Client: My target is a DNA-binding protein from Campylobacterota, possibly just one domain of it. Where does my nanobody sit?

Target: MENAKPINPKKEKDATRLTTSKLAAQLEMKTNELNKKLVLLGYLEKKNKNFYLTQEGKKAGGTTKSTGTRAYVLWDASMLEKLKEPMA

Starting nanobody: QVQLAETGGGLVQPGGARTLSCAASESISSLNLMGWYRQAPGKPRELVAEINTRDMILYGDSLKGRFTISRDNAANTVNLQMNNLAPEDTALYYCNAYLIPRSPLFNYWGQGTQVTVSS

This is the structural model for those sequences.
């Protein structure tokens, strides 16, 4: 590591995980469509126009993050593979 | 080891209707999310409809309300009623199921059934 600033470990962890919007983009879905699918799978629940991680979602690879006044869900990259349409 | 078998495909005239059925080797009440995808030649596979065990439904954007998904627990099938079919609906239709007993997520697909809309 040649004199570069240390990489923020939280940012490095976040780079291996995907927000719901980034996950949706890689699945070629609108974020709203993916949110609805995650509710149908039982990984999210919708309350007052917001989506919250369920215990099942946490077990499946979701983590709630907070950056000051906002909270959002980060998903393990493995969630991308699980949600992709299988190629027969 | 969930096996899914699609039936109901075939040739249909424009404006016609068809019902596809997906039979599962296990009870559909234990399959957390089931649904239909389709793929036309040279196009990406796209969502048609999904239904969970609480009858919550998600439809693909391109269907314009012409398709209806339902579960038939007595027949152990998930059915797709397709109305007012047009040539752009010609595709191979696949049944899909997710099983989430705990973790990890398991995803299963049928072999597909062809729907061809032509005169």
């Amino acid at each position: 590591m040649e004199n570069a600033k240390p990489i923020n470990p939280k940012k490095e962890k976040d780079a291996t995980r995907l927000t719901t919007s980034k996950l949706a983009a890689q699945l070629e879905m609108k974020t709203n469509e993916l949110n609805k699918k995650l509710v149908l799978l039982g990984y999210l629940e919708k309350k007052n126009k917001n989506f919250y991680l369920t215990q099942e979602g946490k077990k499946a690879g979701g983590t709630t993050k907070s950056t000051g006044t906002r909270a959002y869900v980060l998903w393990d990259a493995s969630m991308l593979e699980k949600l992709k349409e299988p190629m027969a | 080891q969930v096996q899914l078998a699609e039936t109901g495909g075939g040739l249909v005239q424009p404006g016609g209707a068809r019902t596809l059925s997906c039979a599962a080797s296990e009870s559909i009440s234990s399959l957390n999310l089931m649904g239909w995808y389709r793929q036309a030649p040279g196009k990406p596979r796209e969502l048609v409809a999904e239904i969970n065990t609480r009858d919550m439904i998600l439809y693909g954007d391109s269907l314009k309300g012409r398709f209806t998904i339902s579960r038939d627990n007595a027949a152990n099938t998930v059915n797709l009623q397709m109305n007012n079919l047009a040539p752009e609906d010609t595709a191979l239709y696949y049944c899909n199921a997710y099983l989430i007993p705990r973790s990890p997520l398991f995803n299963y697909w049928g072999q597909g059934t062809q729907v061809t809309v032509s005169s």

Consultant: On a mostly helical surface of leucines, lysines and glutamates. Every structure and effect on binding here is a computational judgment, not a measurement. Numbering runs sequentially along each chain, without an antibody scheme.

Client: Consider methionine 56 to isoleucine, tyrosine 98 to isoleucine and serine 103 to tryptophan. Do they raise, lower or preserve binding?

Consultant: They are predicted to lower it. Originally, Met56 in CDR2 touches target Leu40, and Tyr98 in CDR3 meets target Lys37 and Leu41. The variant cannot be placed reliably, so the cause is unclear. The start remains the incumbent, our best so far and the base for further substitutions.

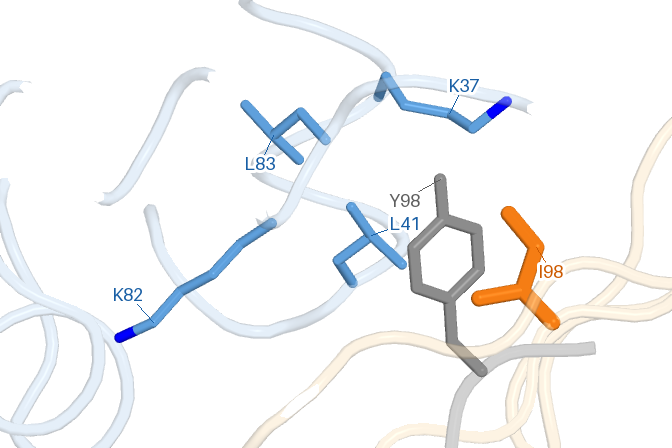
Tyrosine 98 to isoleucine near target Lys37 and Leu41, with the old side chain gray, the new orange and target residues blue. These views use one predicted model apiece and draw its polar contacts as dashes; the text goes by what most predictions agree on, which may be fewer bonds.

Client: Do leucine 33 to lysine and asparagine 107 to glycine make a better binder?

Consultant: No, a worse one in prediction, with uncertain placement. Leu33 in CDR1 lies against target Lys37, Leu40 and Leu41, where a positive charge is probably unwelcome. Glycine also removes the side chain beside target Pro86.

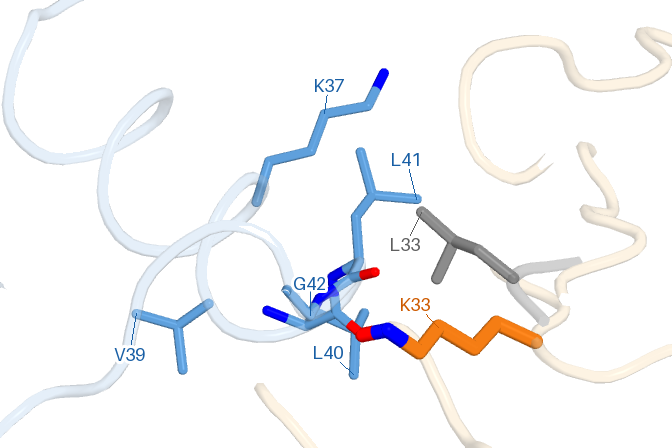
Leucine 33 to lysine near target Lys37, Leu40 and Leu41.

Client: Is the variant with asparagine 32 to arginine, leucine 58 to tyrosine and tyrosine 98 to isoleucine better than the incumbent?

Consultant: Yes, it's predicted to be far better, and becomes the incumbent. Asn32 has no steady partner, whereas Arg32 forms a salt bridge with target Glu56 and hydrogen-bonds to target Leu41's backbone. Position 58 trades target Lys37 for Glu33, keeping Lys36, and Ile98 retains only target Leu41. Arginine's new links plausibly help, but no substitution is isolated.

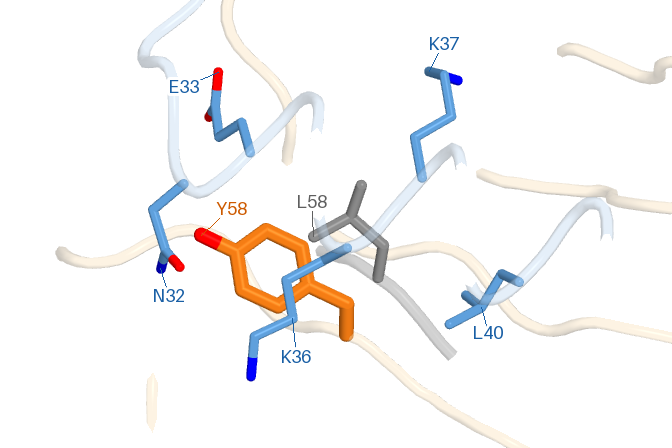
Leucine 58 to tyrosine near target Glu33 and Lys36.

Client: Consider asparagine 52 to tyrosine, tyrosine 58 to leucine and serine 103 to asparagine. What happens to binding?

Consultant: Predicted binding falls sharply, with no dependable placement. Asn52 in CDR2 hydrogen-bonds to target Leu40's backbone, which a bulky ring may be unable to do.

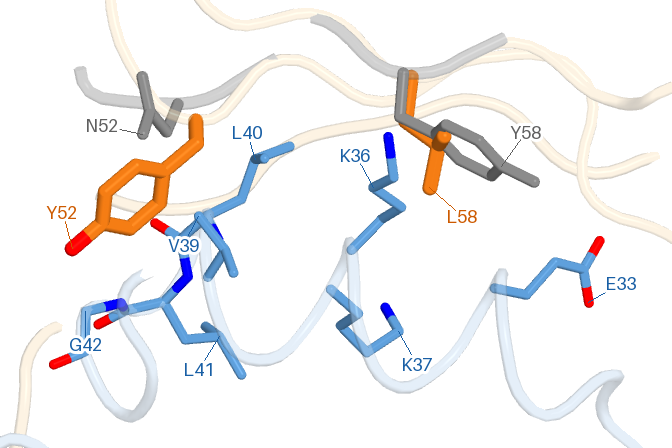
Asparagine 52 to tyrosine and tyrosine 58 to leucine, overlaid on the earlier pose, near target Lys36 and Leu40.

Client: Do tyrosine 58 to isoleucine and isoleucine 98 to tyrosine improve the binder?

Consultant: No, it's modelled as worse. Tyr98 gains a hydrogen bond to target Lys37, but binder positions 58 and 47 lose target Glu33, which now lies near the binder's like-charged Asp61. Those costs may outweigh the gain.

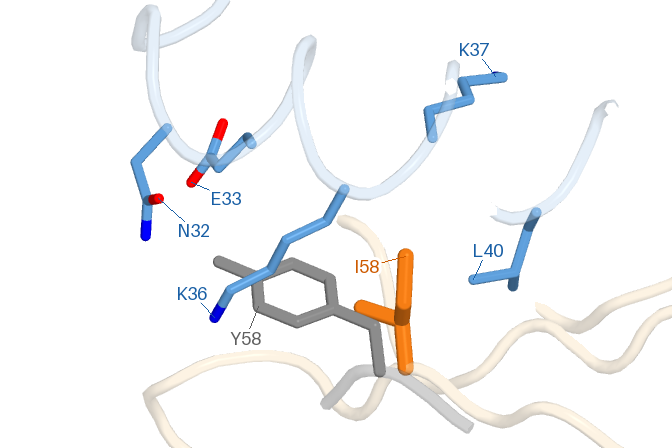
Tyrosine 58 to isoleucine near target Glu33, Lys36 and Lys37.

Client: Is the variant with asparagine 52 to leucine, tyrosine 58 to aspartate and proline 104 to tryptophan better?

Consultant: No, it's predicted to be far poorer, and its position is unresolved. Leucine cannot supply Asn52's hydrogen bond, and Asp58 may repel target Glu33.

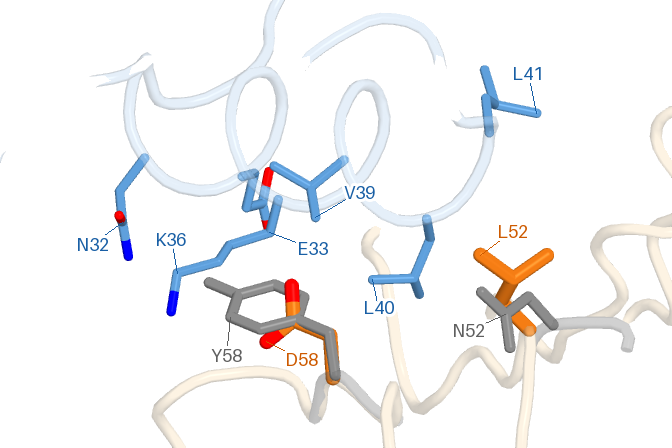
Tyrosine 58 to aspartate and asparagine 52 to leucine, overlaid on the earlier pose, near target Glu33 and Leu40.

Client: Consider glutamate 50 to leucine, asparagine 52 to tryptophan and isoleucine 100 to methionine. Does binding rise, fall or hold?

Consultant: It's expected to fall steeply. No trustworthy complex emerges, but leucine cannot keep Glu50's salt bridge to target Lys37, and tryptophan may crowd target Leu40.

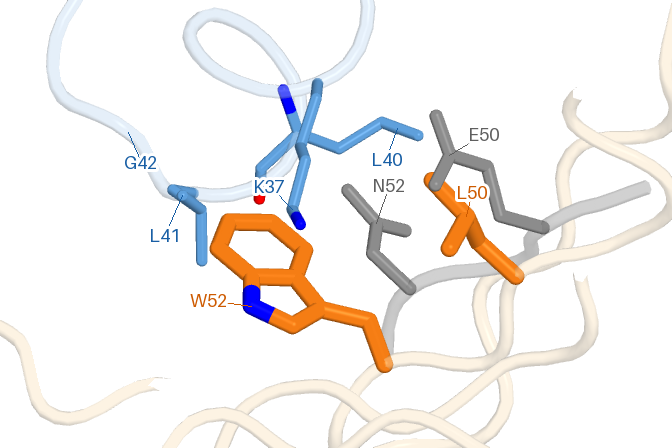
Asparagine 52 to tryptophan and glutamate 50 to leucine near target Lys37 and Leu40.

Client: Do tyrosine 58 to histidine and leucine 105 to tryptophan make a better binder?

Consultant: No, a worse one, as computed. Trp105 keeps target Lys82 and Leu83 and adds Tyr43 and Met79, but Ile100 loses target Tyr43 and His58 loses target Glu33. The larger ring may simply displace a neighbor.

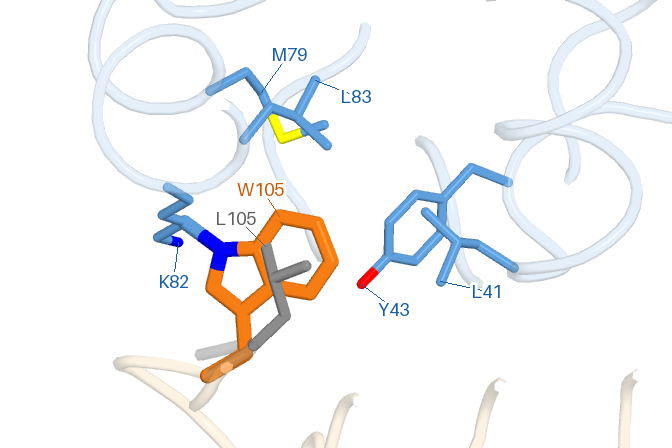
Leucine 105 to tryptophan near target Tyr43, Met79, Lys82 and Leu83.

Client: Does the variant with asparagine 52 to methionine, methionine 56 to valine and asparagine 107 to tyrosine beat the incumbent?

Consultant: No, it's predicted to be far poorer, with no clear docking. Both asparagines hydrogen-bond to the target backbone in the incumbent, Asn52 at Leu40 and Asn107 at Leu83, so two anchors may be lost.

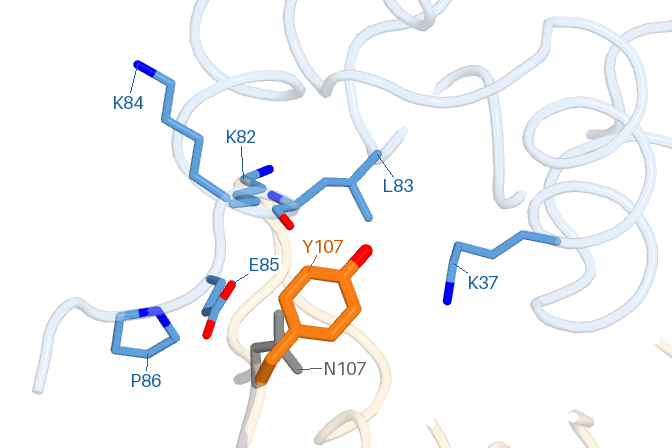
Asparagine 107 to tyrosine, overlaid on the earlier pose, near target Leu83 and Pro86.

Client: Consider glutamate 50 to asparagine and leucine 105 to glutamate. How does binding respond?

Consultant: Predicted binding drops greatly, leaving the arrangement uncertain. Neutral Asn50 cannot form the salt bridge, and Glu105 would bring charge against hydrophobic target Leu83. Either could hurt.

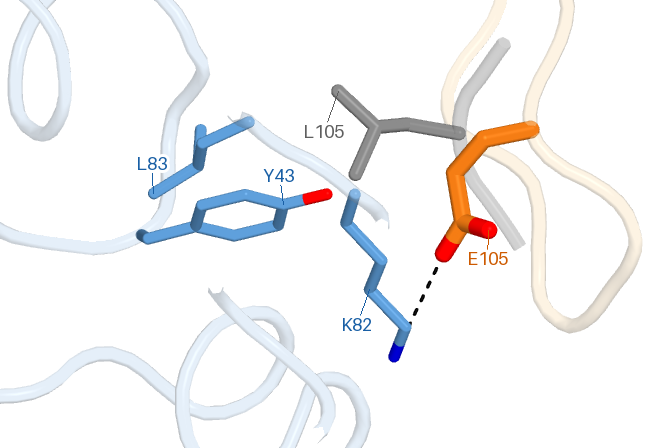
Leucine 105 to glutamate near target Tyr43, Lys82 and Leu83.

Client: Do asparagine 52 to aspartate, serine 103 to tyrosine and leucine 105 to tryptophan improve it?

Consultant: No, it's modelled as far worse, without a settled position. Aspartate matches asparagine's shape but cannot donate a hydrogen bond, which may matter at target Leu40. The two new rings could also contribute.

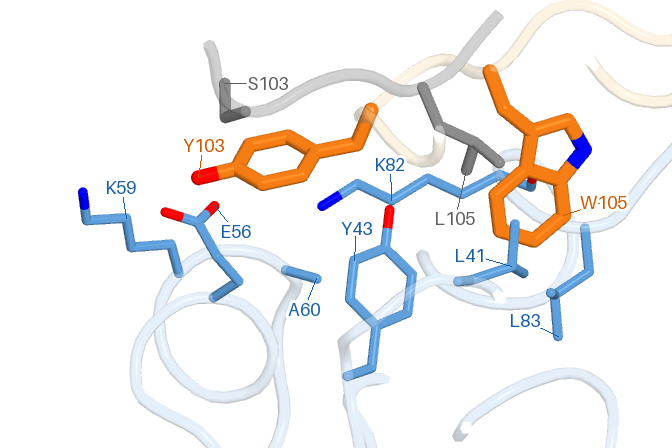
Leucine 105 to tryptophan and serine 103 to tyrosine near target Tyr43, Lys59 and Lys82.

Client: Is the variant with leucine 33 to glycine, asparagine 52 to leucine and tyrosine 58 to methionine better?

Consultant: No, it's predicted to be far poorer, and cannot be placed with assurance. Glycine removes the side chain covering target Leu40 and Leu41, probably compounding the loss of Asn52's amide.

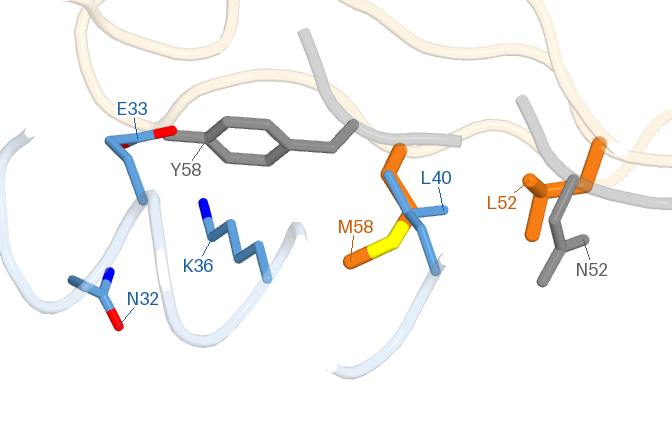
Tyrosine 58 to methionine and asparagine 52 to leucine near target Glu33, Lys36 and Leu40.

Client: Consider glutamate 50 to arginine and proline 104 to tyrosine. Do they raise, lower or preserve binding?

Consultant: They lower predicted binding. The nanobody sits differently, with Arg50 meeting target Gln26, Ala77 and Leu80. Reversing the charge opposite target Lys37 plausibly disfavors the original arrangement.

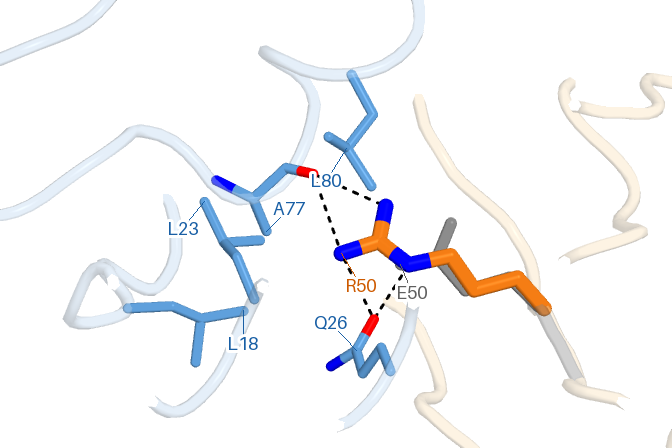
Glutamate 50 to arginine, with the old binder overlaid on the new pose, near target Gln26, Ala77 and Leu80.

Client: Do glutamate 50 to arginine and serine 103 to asparagine make a better binder?

Consultant: No, a far worse one in prediction, with no reliable placement. Ser103 has no steady partner to lose, so repulsion between Arg50 and target Lys37 is the likelier cause.

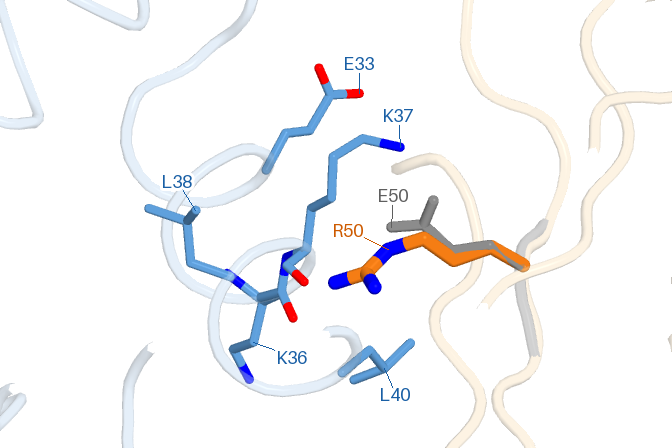
Glutamate 50 to arginine, overlaid on the earlier pose, near target Lys37 and Leu40.

Client: Is the variant with isoleucine 98 to tyrosine and proline 104 to asparagine better?

Consultant: Yes, it's the better predicted binder and the new incumbent. Where Ile98 reaches only target Leu41, Tyr98 also meets Lys37 and Leu83. Position 104 still just grazes target Lys82. Broader packing is a plausible reason, though removing proline could also relax the loop.

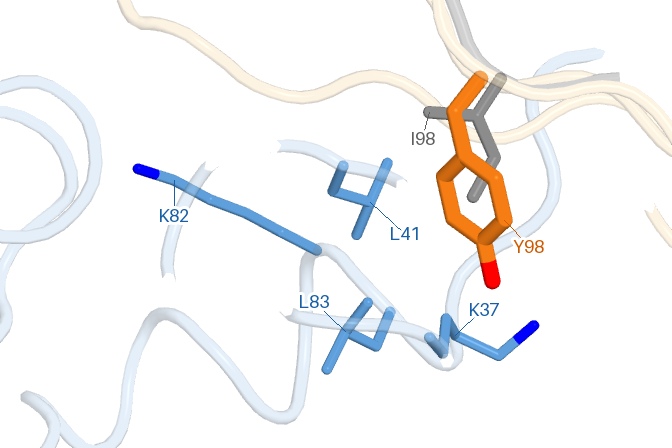
Isoleucine 98 to tyrosine near target Lys37, Leu41 and Leu83.

Client: Consider arginine 32 to serine and leucine 33 to phenylalanine. What happens to binding?

Consultant: It's expected to drop sharply, and the docking is doubtful. Serine cannot replace Arg32's salt bridge to target Glu56, and phenylalanine may crowd target Leu40 and Leu41.

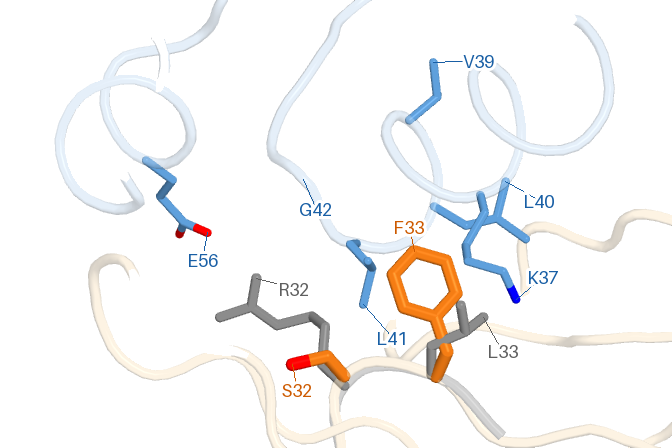
Leucine 33 to phenylalanine and arginine 32 to serine, overlaid on the earlier pose, near target Leu40, Leu41 and Glu56.

Client: Do isoleucine 57 to valine and isoleucine 100 to phenylalanine improve the binder?

Consultant: No, it's computed to be far worse. Position 57 still brushes target Leu40, position 100 still meets target Tyr43, and Asn107 gains target Pro86. The contacts don't explain this result.

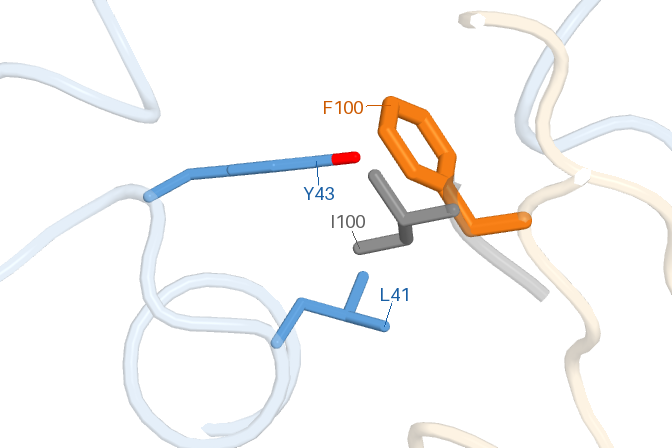
Isoleucine 100 to phenylalanine near target Leu41 and Tyr43.

Client: Is the variant with asparagine 52 to isoleucine, tyrosine 98 to asparagine and tyrosine 108 to isoleucine better?

Consultant: No, it's predicted to be far poorer, with its position undetermined. Losing Asn52's hydrogen bond and Tyr98's broad packing probably matters more than changing Tyr108, which lacks a consistent target contact.

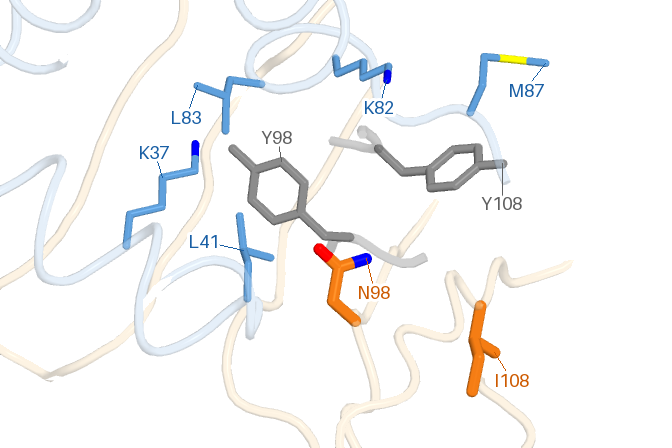
Tyrosine 98 to asparagine and tyrosine 108 to isoleucine near target Lys37, Leu41 and Leu83.

Client: Consider arginine 32 to phenylalanine and isoleucine 57 to valine. Does binding rise, fall or hold?

Consultant: Predicted binding falls steeply. Phe32 still touches target Leu41 but loses the backbone hydrogen bond and the bridge to target Glu56. That may explain it, although both variants carrying Val57 fare badly.

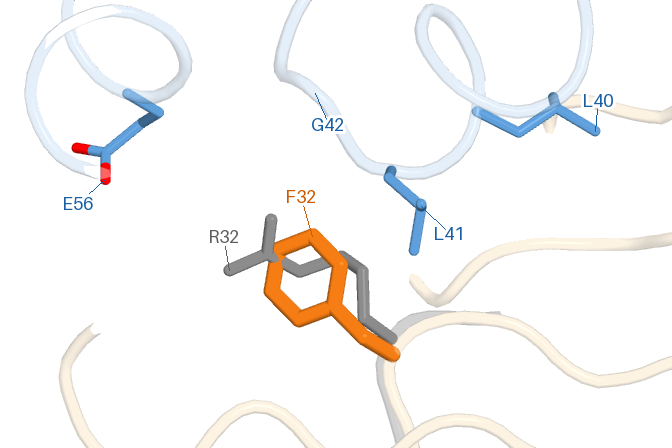
Arginine 32 to phenylalanine near target Leu41 and Glu56.

Client: Which design is best overall?

Consultant: The one carrying asparagine 32 to arginine, leucine 58 to tyrosine and proline 104 to asparagine, with Tyr98 restored. It is predicted to bind far better than the start, with moderate confidence in its interface.

Final nanobody: QVQLAETGGGLVQPGGARTLSCAASESISSLRLMGWYRQAPGKPRELVAEINTRDMIYYGDSLKGRFTISRDNAANTVNLQMNNLAPEDTALYYCNAYLIPRSNLFNYWGQGTQVTVSS

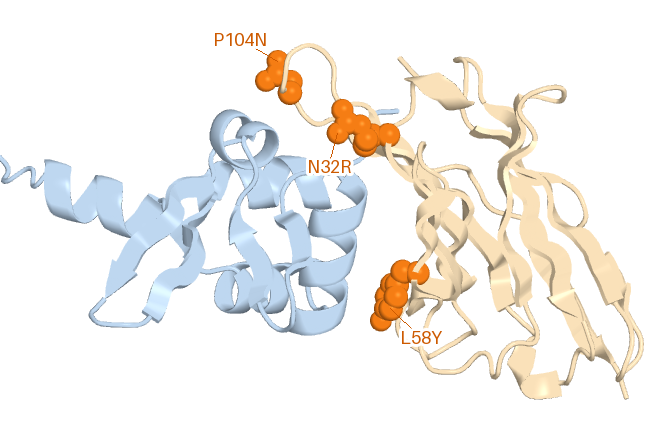
The final complex, target pale blue and binder pale orange, with side chains that differ from the start as orange spheres.

Client: What does this target want from a binder?

Consultant: The predictions favor hydrophobic cover with polar anchors. Binder Leu33, Met56, Tyr98, Ile100 and Leu105 cover the patch formed by target Leu40, Leu41, Tyr43 and Leu83, while binder Tyr58 lies against target Glu33 and Lys36. Charges pair up, with binder Arg32 facing target Glu56 and binder Glu50 facing target Lys37. The small amides of binder Asn52 and Asn107 hold the target backbone.

The predictions disfavor replacing Asn52, neutralizing or reversing Glu50, giving up Arg32 or Tyr58, and putting charge at positions 33 or 105. Variants with added bulk at 33, 100 or 105 also fare worse. Because the substitutions come in groups, each single-position preference remains an inference.